Mutating a nanobody against RutB

The target was RutB, the peroxyureidoacrylate/ureidoacrylate amidohydrolase from Pseudomonadota.

Target sequence: MSETALILIDMQNDFLNKEGAYSRAGVTSENLAKLPGQLAPVVNKYRDTGSWIISTHFTLVPGKGGEPLISEHLKKLRPFLAKGDFVSGSFGHGLIDELGPSDVVIEKIAYSAFYMTRLEWVLEYLKIKDLVFGGIVTNGGVSSTVRDAHVRGYNCTVLSDGCAAFDNNVHQVSIQALESIARVVTCNNIISEMDK

Starting nanobody, numbered sequentially rather than by an antibody scheme: QVQLVESGGGLVQAGGSLRLSCAASGFLSKIIGMAWYRQAPGKQRELVAAIYTGGLIIYADFVKGRFTISRGNAKNTVYLQMNSLSVEDTAVYYCATLRLLPDDGVEQYWGQGTQVTVSS

Every structure and binding effect described here was predicted by computation, not measured.

Let's talk about G54N, in the binder's CDR2, where Gly54 only grazed the target from Ser23 to Gly26. It was predicted to hurt binding badly. The mutant could not be placed reliably on the target, so there were no new contacts to inspect. Possibly asparagine needed more room than this end of a target helix offered.

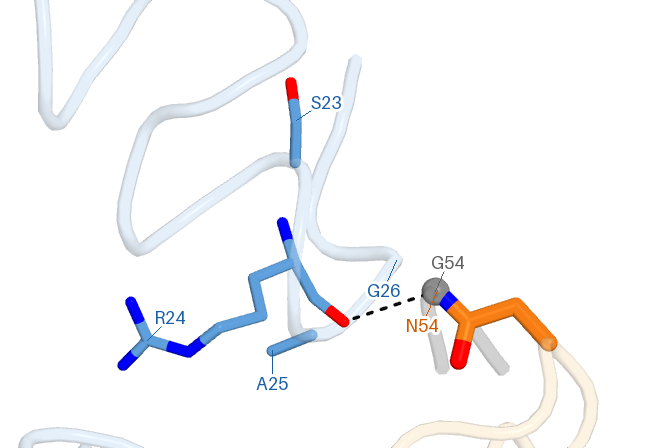
G54N, with the old residue in gray, the new one in orange and target Ser23, Arg24, Ala25 and Gly26 in blue. In every panel, a dashed line is a polar contact in that particular model; only those that persist from model to model count as bonds in the text.

Y52M replaced a CDR2 tyrosine that rested on target Ala25 and Phe80. Going by the prediction, it impaired binding. Met52 kept the Ala25 contact but lost Phe80, and several CDR3 contacts shifted. Methionine was probably a poor substitute for a broad, rigid ring on this nonpolar patch.

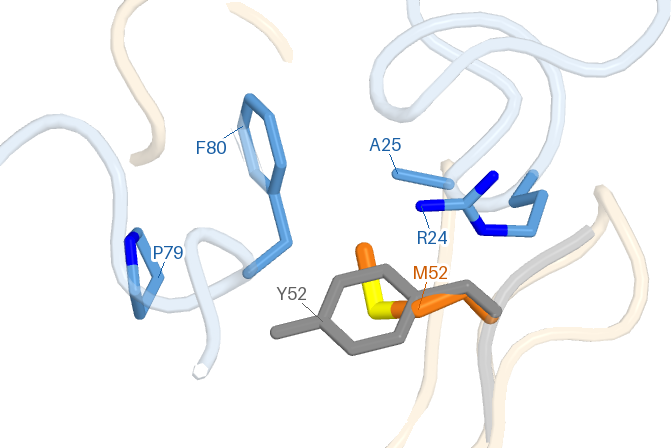
Y52M beside target Arg24, Ala25, Pro79 and Phe80.

The binder was next modified through I58K, at a CDR2 isoleucine lying against target Phe80, and its predicted affinity rose. Lys58 stayed against Phe80 and added hydrogen bonds to the target backbone at Pro79 and Leu81. A long, flexible chain seemed to suit this loop, with its carbons along the ring and its amine within reach of carbonyl oxygens. This design became the parent.

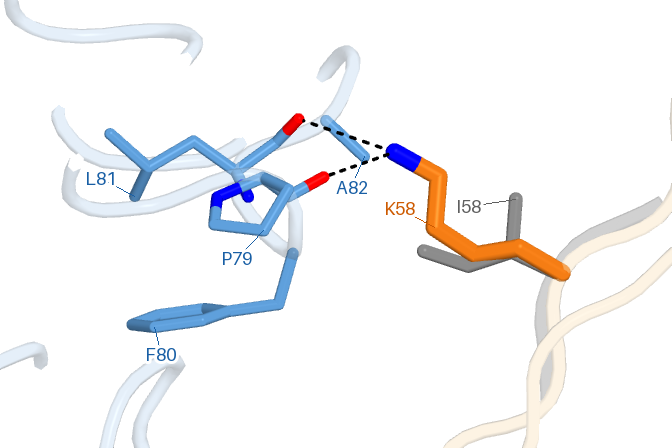
I58K with target Pro79, Phe80, Leu81 and Ala82.

Within the binder's CDR3, D104G removed an aspartate that touched target Phe166, hydrogen-bonded to Asn139 and used its backbone to bond to Arg78. The change decreased computed affinity. Gly104 only skimmed the surface, while binder Val106 moved onto target Pro79 and Phe80 and gained a backbone bond to Leu77. Those gains apparently did not cover the loss, and the parent was kept.

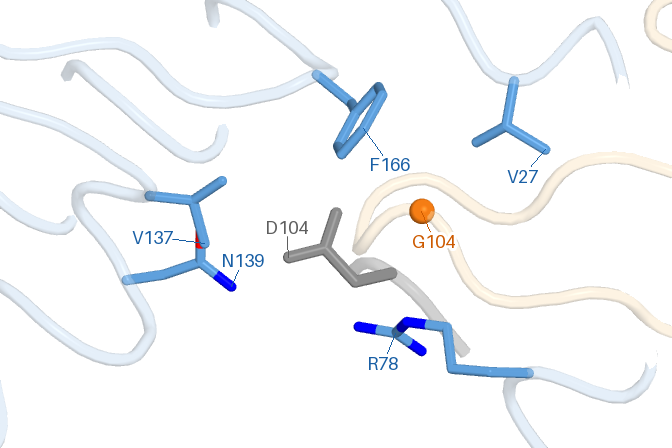
D104G among target Val27, Arg78, Asn139 and Phe166.

Let's return to Y52M, now on the Lys58 parent, where Tyr52 still met target Ala25 and Phe80. This time it was predicted to hurt binding severely. Met52 touched both residues, but binder Lys58 lost target Phe80 and the CDR3 contacts rearranged. The tyrosine may therefore have helped to position the surrounding interface.

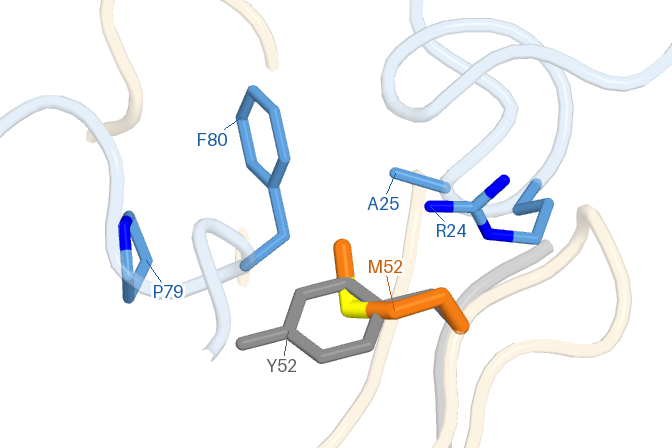
Y52M near target Ala25, Pro79 and Phe80.

K58M swapped out the lysine that lay on target Phe80 and bonded to the neighboring backbone. It made no real difference to predicted binding, and Lys58 stayed. Met58 kept the Phe80 contact without the hydrogen bonds. That suggested lysine's advantage over isoleucine owed something to its unbranched shape, and that a charge was not required.

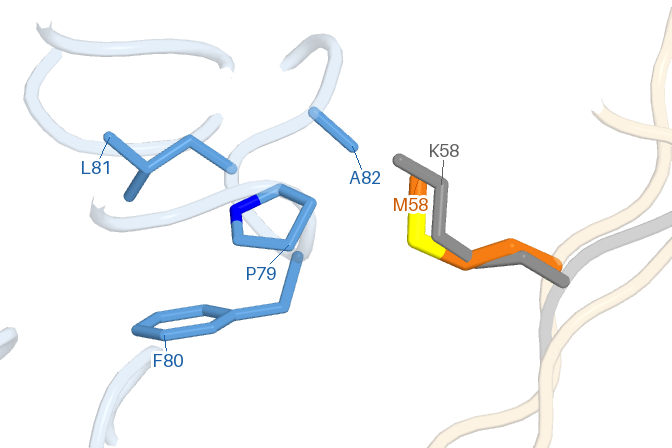
K58M alongside target Pro79, Phe80 and Leu81.

With L100K, the binder was altered at a CDR3 leucine resting on target Phe166, and its modelled affinity fell. Lys100 instead met target Val27 and hydrogen-bonded to the Thr28 backbone. Binder Pro102 lost target Asp167, and binder Asp104 lost its bonds to target Arg78 and Asn139. Accommodating the charged tip probably drew the loop away from its earlier seat.

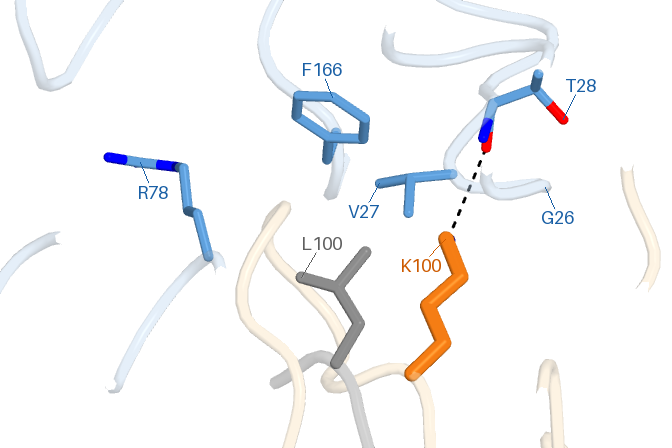
L100K with target Val27, Thr28, Arg78 and Phe166.

At the same binder leucine, still on target Phe166 in the parent, the L100P change sharply decreased predicted affinity. Pro100 found no lasting contact, binder Lys58 came off target Phe80, and binder Asp104 traded its earlier hydrogen bonds for contacts with target Tyr22 and a salt bridge to Arg78. Proline likely both removed a hydrophobic contact and restricted the loop's backbone.

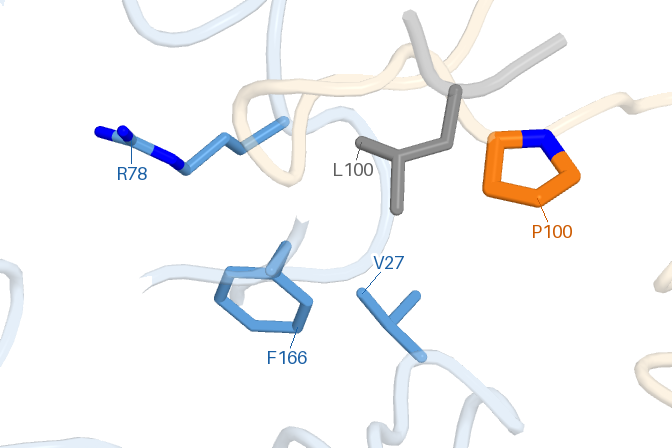
L100P near target Val27, Arg78 and Phe166.

Consider L56N, at a CDR2 leucine that leaned on target Arg24 and Phe80 and shared a backbone hydrogen bond with Arg24. It was predicted to hurt binding greatly. Asn56 still touched Arg24 but lost the bond, and neither it nor binder Lys58 held on to Phe80. A polar amide was presumably a poor partner for that aromatic ring.

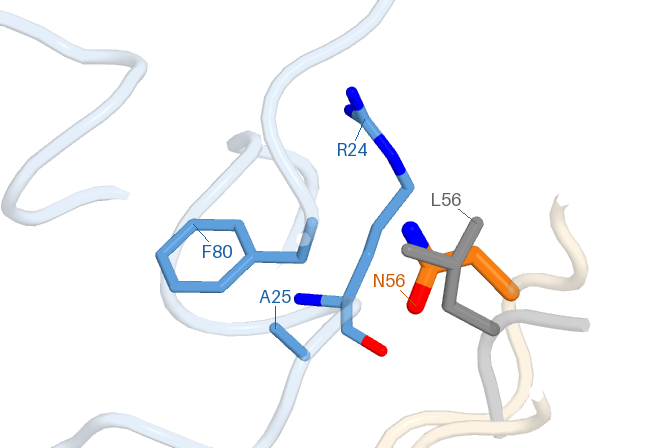
L56N beside target Arg24, Ala25 and Phe80.

K58W put tryptophan in place of the lysine that reached along target Pro79, Phe80 and Leu81. It heavily impaired predicted binding. No trustworthy bound arrangement emerged, so the cause was uncertain, but a bulky double ring may not have fitted where slender lysine and methionine did.

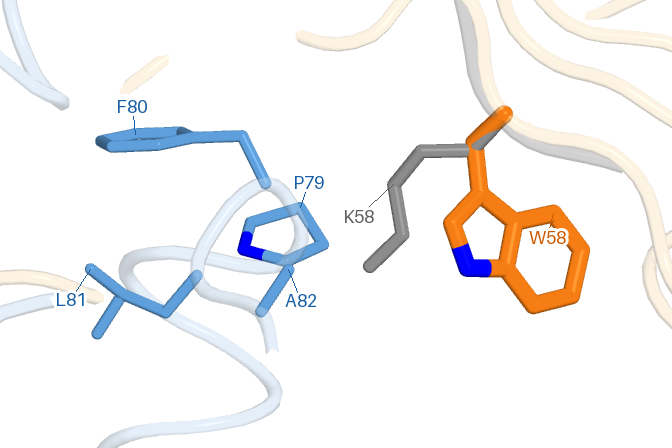
K58W laid onto the parent's pose, with target Pro79, Phe80, Leu81 and Ala82.

The binder's CDR1 was modified through I32L, at an isoleucine in contact with target Val27, and expected affinity held about steady. Leu32 only brushed target Ala25 and Val27, and binder Gly55 lost its backbone bond to target Arg24. The contacts did not explain why these losses cost so little. Ile32 was retained.

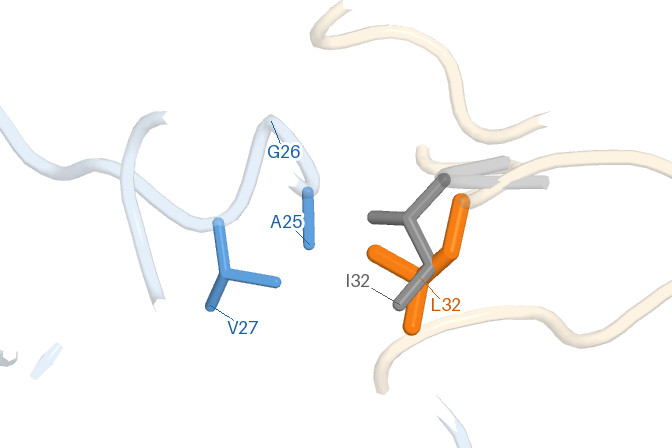
I32L next to target Ala25, Gly26 and Val27.

Back in CDR2, L56D put a negative charge in place of the leucine touching target Arg24 and Phe80. The change decreased modelled affinity. Asp56 kept the backbone bond to Arg24 and added a salt bridge to it, but lost Phe80. The charge pairing may explain why aspartate fared less badly than asparagine, though it did not seem to replace leucine's nonpolar contact.

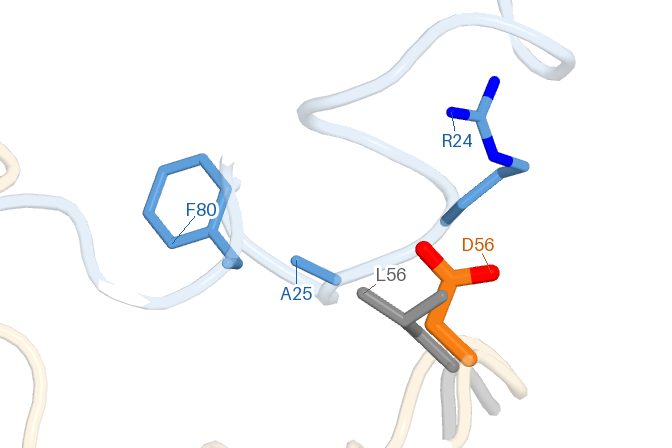
L56D with target Arg24, Ala25 and Phe80.

Let's look at G54S, which added a small side chain to the glycine skirting target Ser23 through Gly26. It hurt predicted binding. Ser54 touched target Ala25 and hydrogen-bonded to the Arg24 backbone, but binder Gly55 and Leu56 lost their own backbone bonds to Arg24, and Leu56 left target Phe80. Together with G54N, this suggested that the turn sat best with no side chain here.

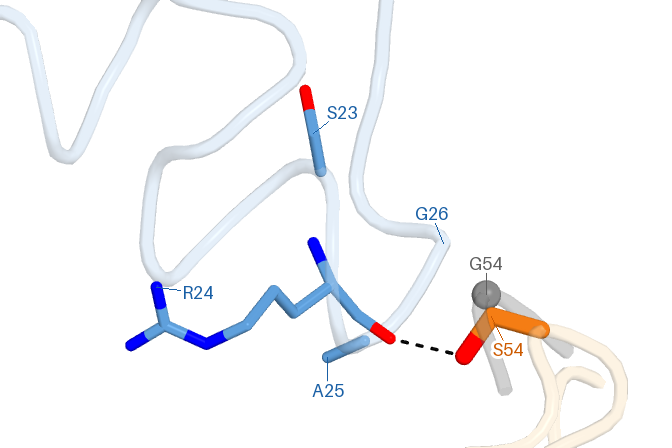
G54S beside target Ser23, Arg24, Ala25 and Gly26.

L98Y, D104G, G105S and Q108T came together in one CDR3 step. In the parent, Leu98 lay on target Pro79, Asp104 engaged target Arg78, Asn139 and Phe166, Gly105 grazed target Leu77, and Gln108 had no consistent partner. The combination improved predicted binding and became the parent.

Tyr98 stayed on Pro79, Gly104 kept the backbone bond to Arg78, Ser105 settled against Leu77, and Thr108 remained unengaged. Binder Tyr52 gained hydrogen bonds to the target backbone at Pro79 and Phe80, and the backbone of binder Asp103 picked up target Asn139. Since D104G alone had been unfavorable, the loop probably found a better seat in this new context, but no single mutation could be credited.

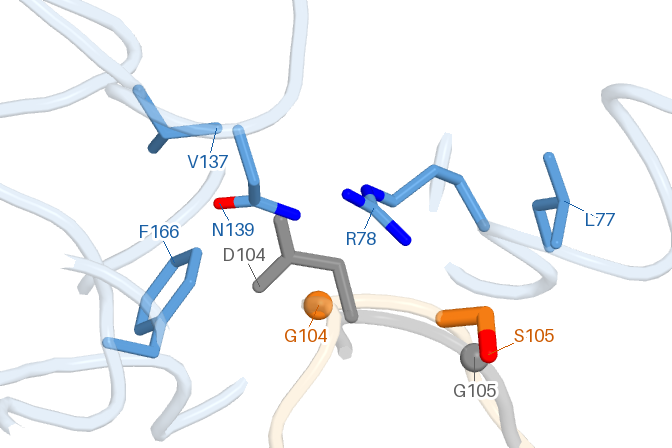
D104G and G105S with target Leu77, Arg78, Asn139 and Phe166.

Through Y98F, the binder shed the hydroxyl of the tyrosine resting on target Pro79, and its computed affinity held roughly steady. Phe98 made the same contact, so the hydroxyl appeared to contribute little. The parent kept Tyr98.

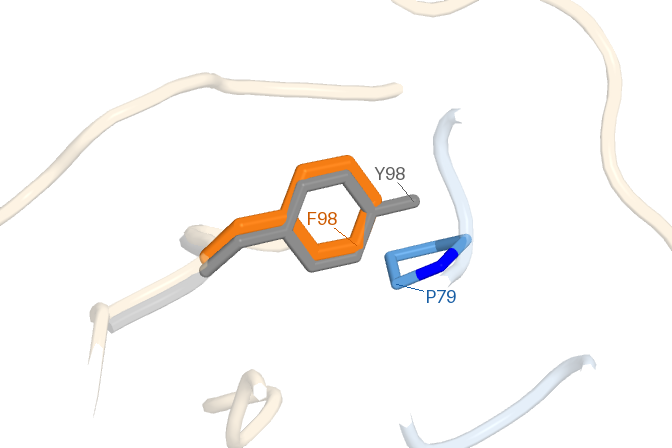
Y98F against target Pro79.

Within CDR3, D103S replaced an aspartate whose backbone bonded to target Asn139. The change increased predicted affinity and was carried forward. Ser103 kept that bond, binder Ser105 took over from Gly104 in hydrogen-bonding to target Arg78, and binder Val106 gained contact with target Phe80. The benefit looked indirect, perhaps because a smaller, neutral residue let the loop settle more closely.

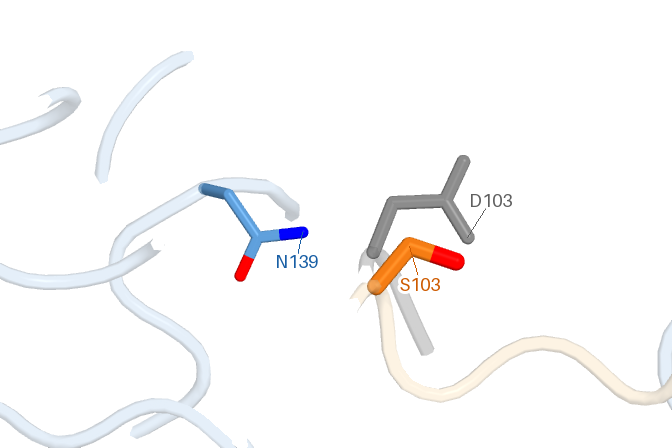
D103S next to target Asn139.

Now take L56E, L100N, S103M and G104Y, made together. Binder Leu56 had contacted target Arg24, Ala25 and Phe80, Leu100 had covered target Val27 and Phe166, Ser103 had bonded to target Asn139, and Gly104 had lightly met target Arg78 and Phe166. The set was predicted to hurt binding severely, and no dependable complex was obtained. Making both leucines polar echoed earlier unfavorable steps, although the blame could not be divided among the mutations.

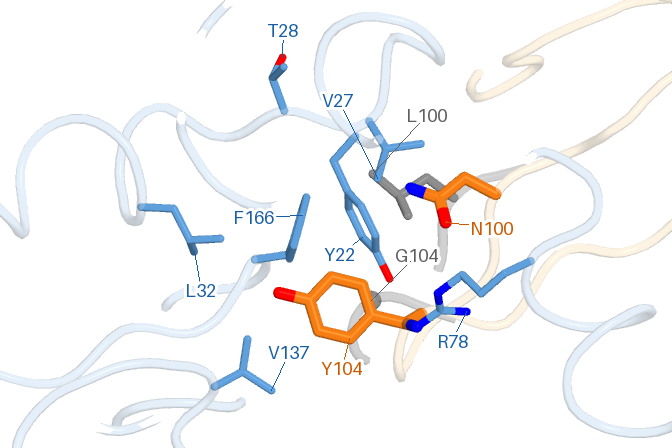
G104Y and L100N among target Tyr22, Val27, Arg78 and Phe166.

The best design overall was the parent that emerged from D103S, carrying I58K, L98Y, D103S, D104G, G105S and Q108T. It was predicted to bind far better than the starting nanobody, with a confidently modelled interface.

Final sequence: QVQLVESGGGLVQAGGSLRLSCAASGFLSKIIGMAWYRQAPGKQRELVAAIYTGGLIKYADFVKGRFTISRGNAKNTVYLQMNSLSVEDTAVYYCATYRLLPSGSVETYWGQGTQVTVSS

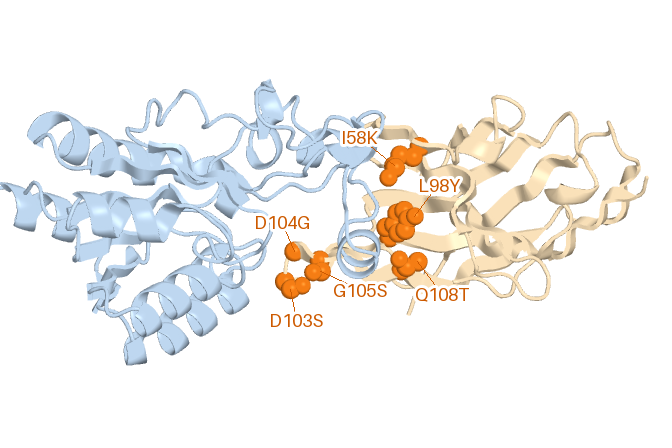
The whole final complex, with the target in pale blue, the binder in pale orange and side chains that differ from the start as orange spheres.

Overall, the predictions favored a binder whose CDR2 covered target Phe80 and Ala25 while holding the backbone of target Arg24. On the binder, that meant the tyrosine ring at 52, glycine at 54, undisturbed backbone bonds from Gly55 and Leu56, and a nonpolar side chain at 56. Position 58 did best with a long, unbranched residue, either lysine or methionine.

In CDR3, they favored leucine at 100 against target Val27 and Phe166, with Pro102 on target Asp167, and accepted either tyrosine or phenylalanine at 98 over target Pro79. Small, neutral residues at 103 to 105 worked as a group, bonding to target Asn139 and Arg78 while binder Val106 engaged target Leu77, Pro79 and Phe80.

The predictions argued against a side chain at binder position 54, methionine at 52, polar replacements for Leu56, tryptophan at 58, lysine or proline at 100, and D104G on its own. A new hydrogen bond or salt bridge generally did not pay when it came at the cost of nonpolar contact with target Phe80 or Phe166.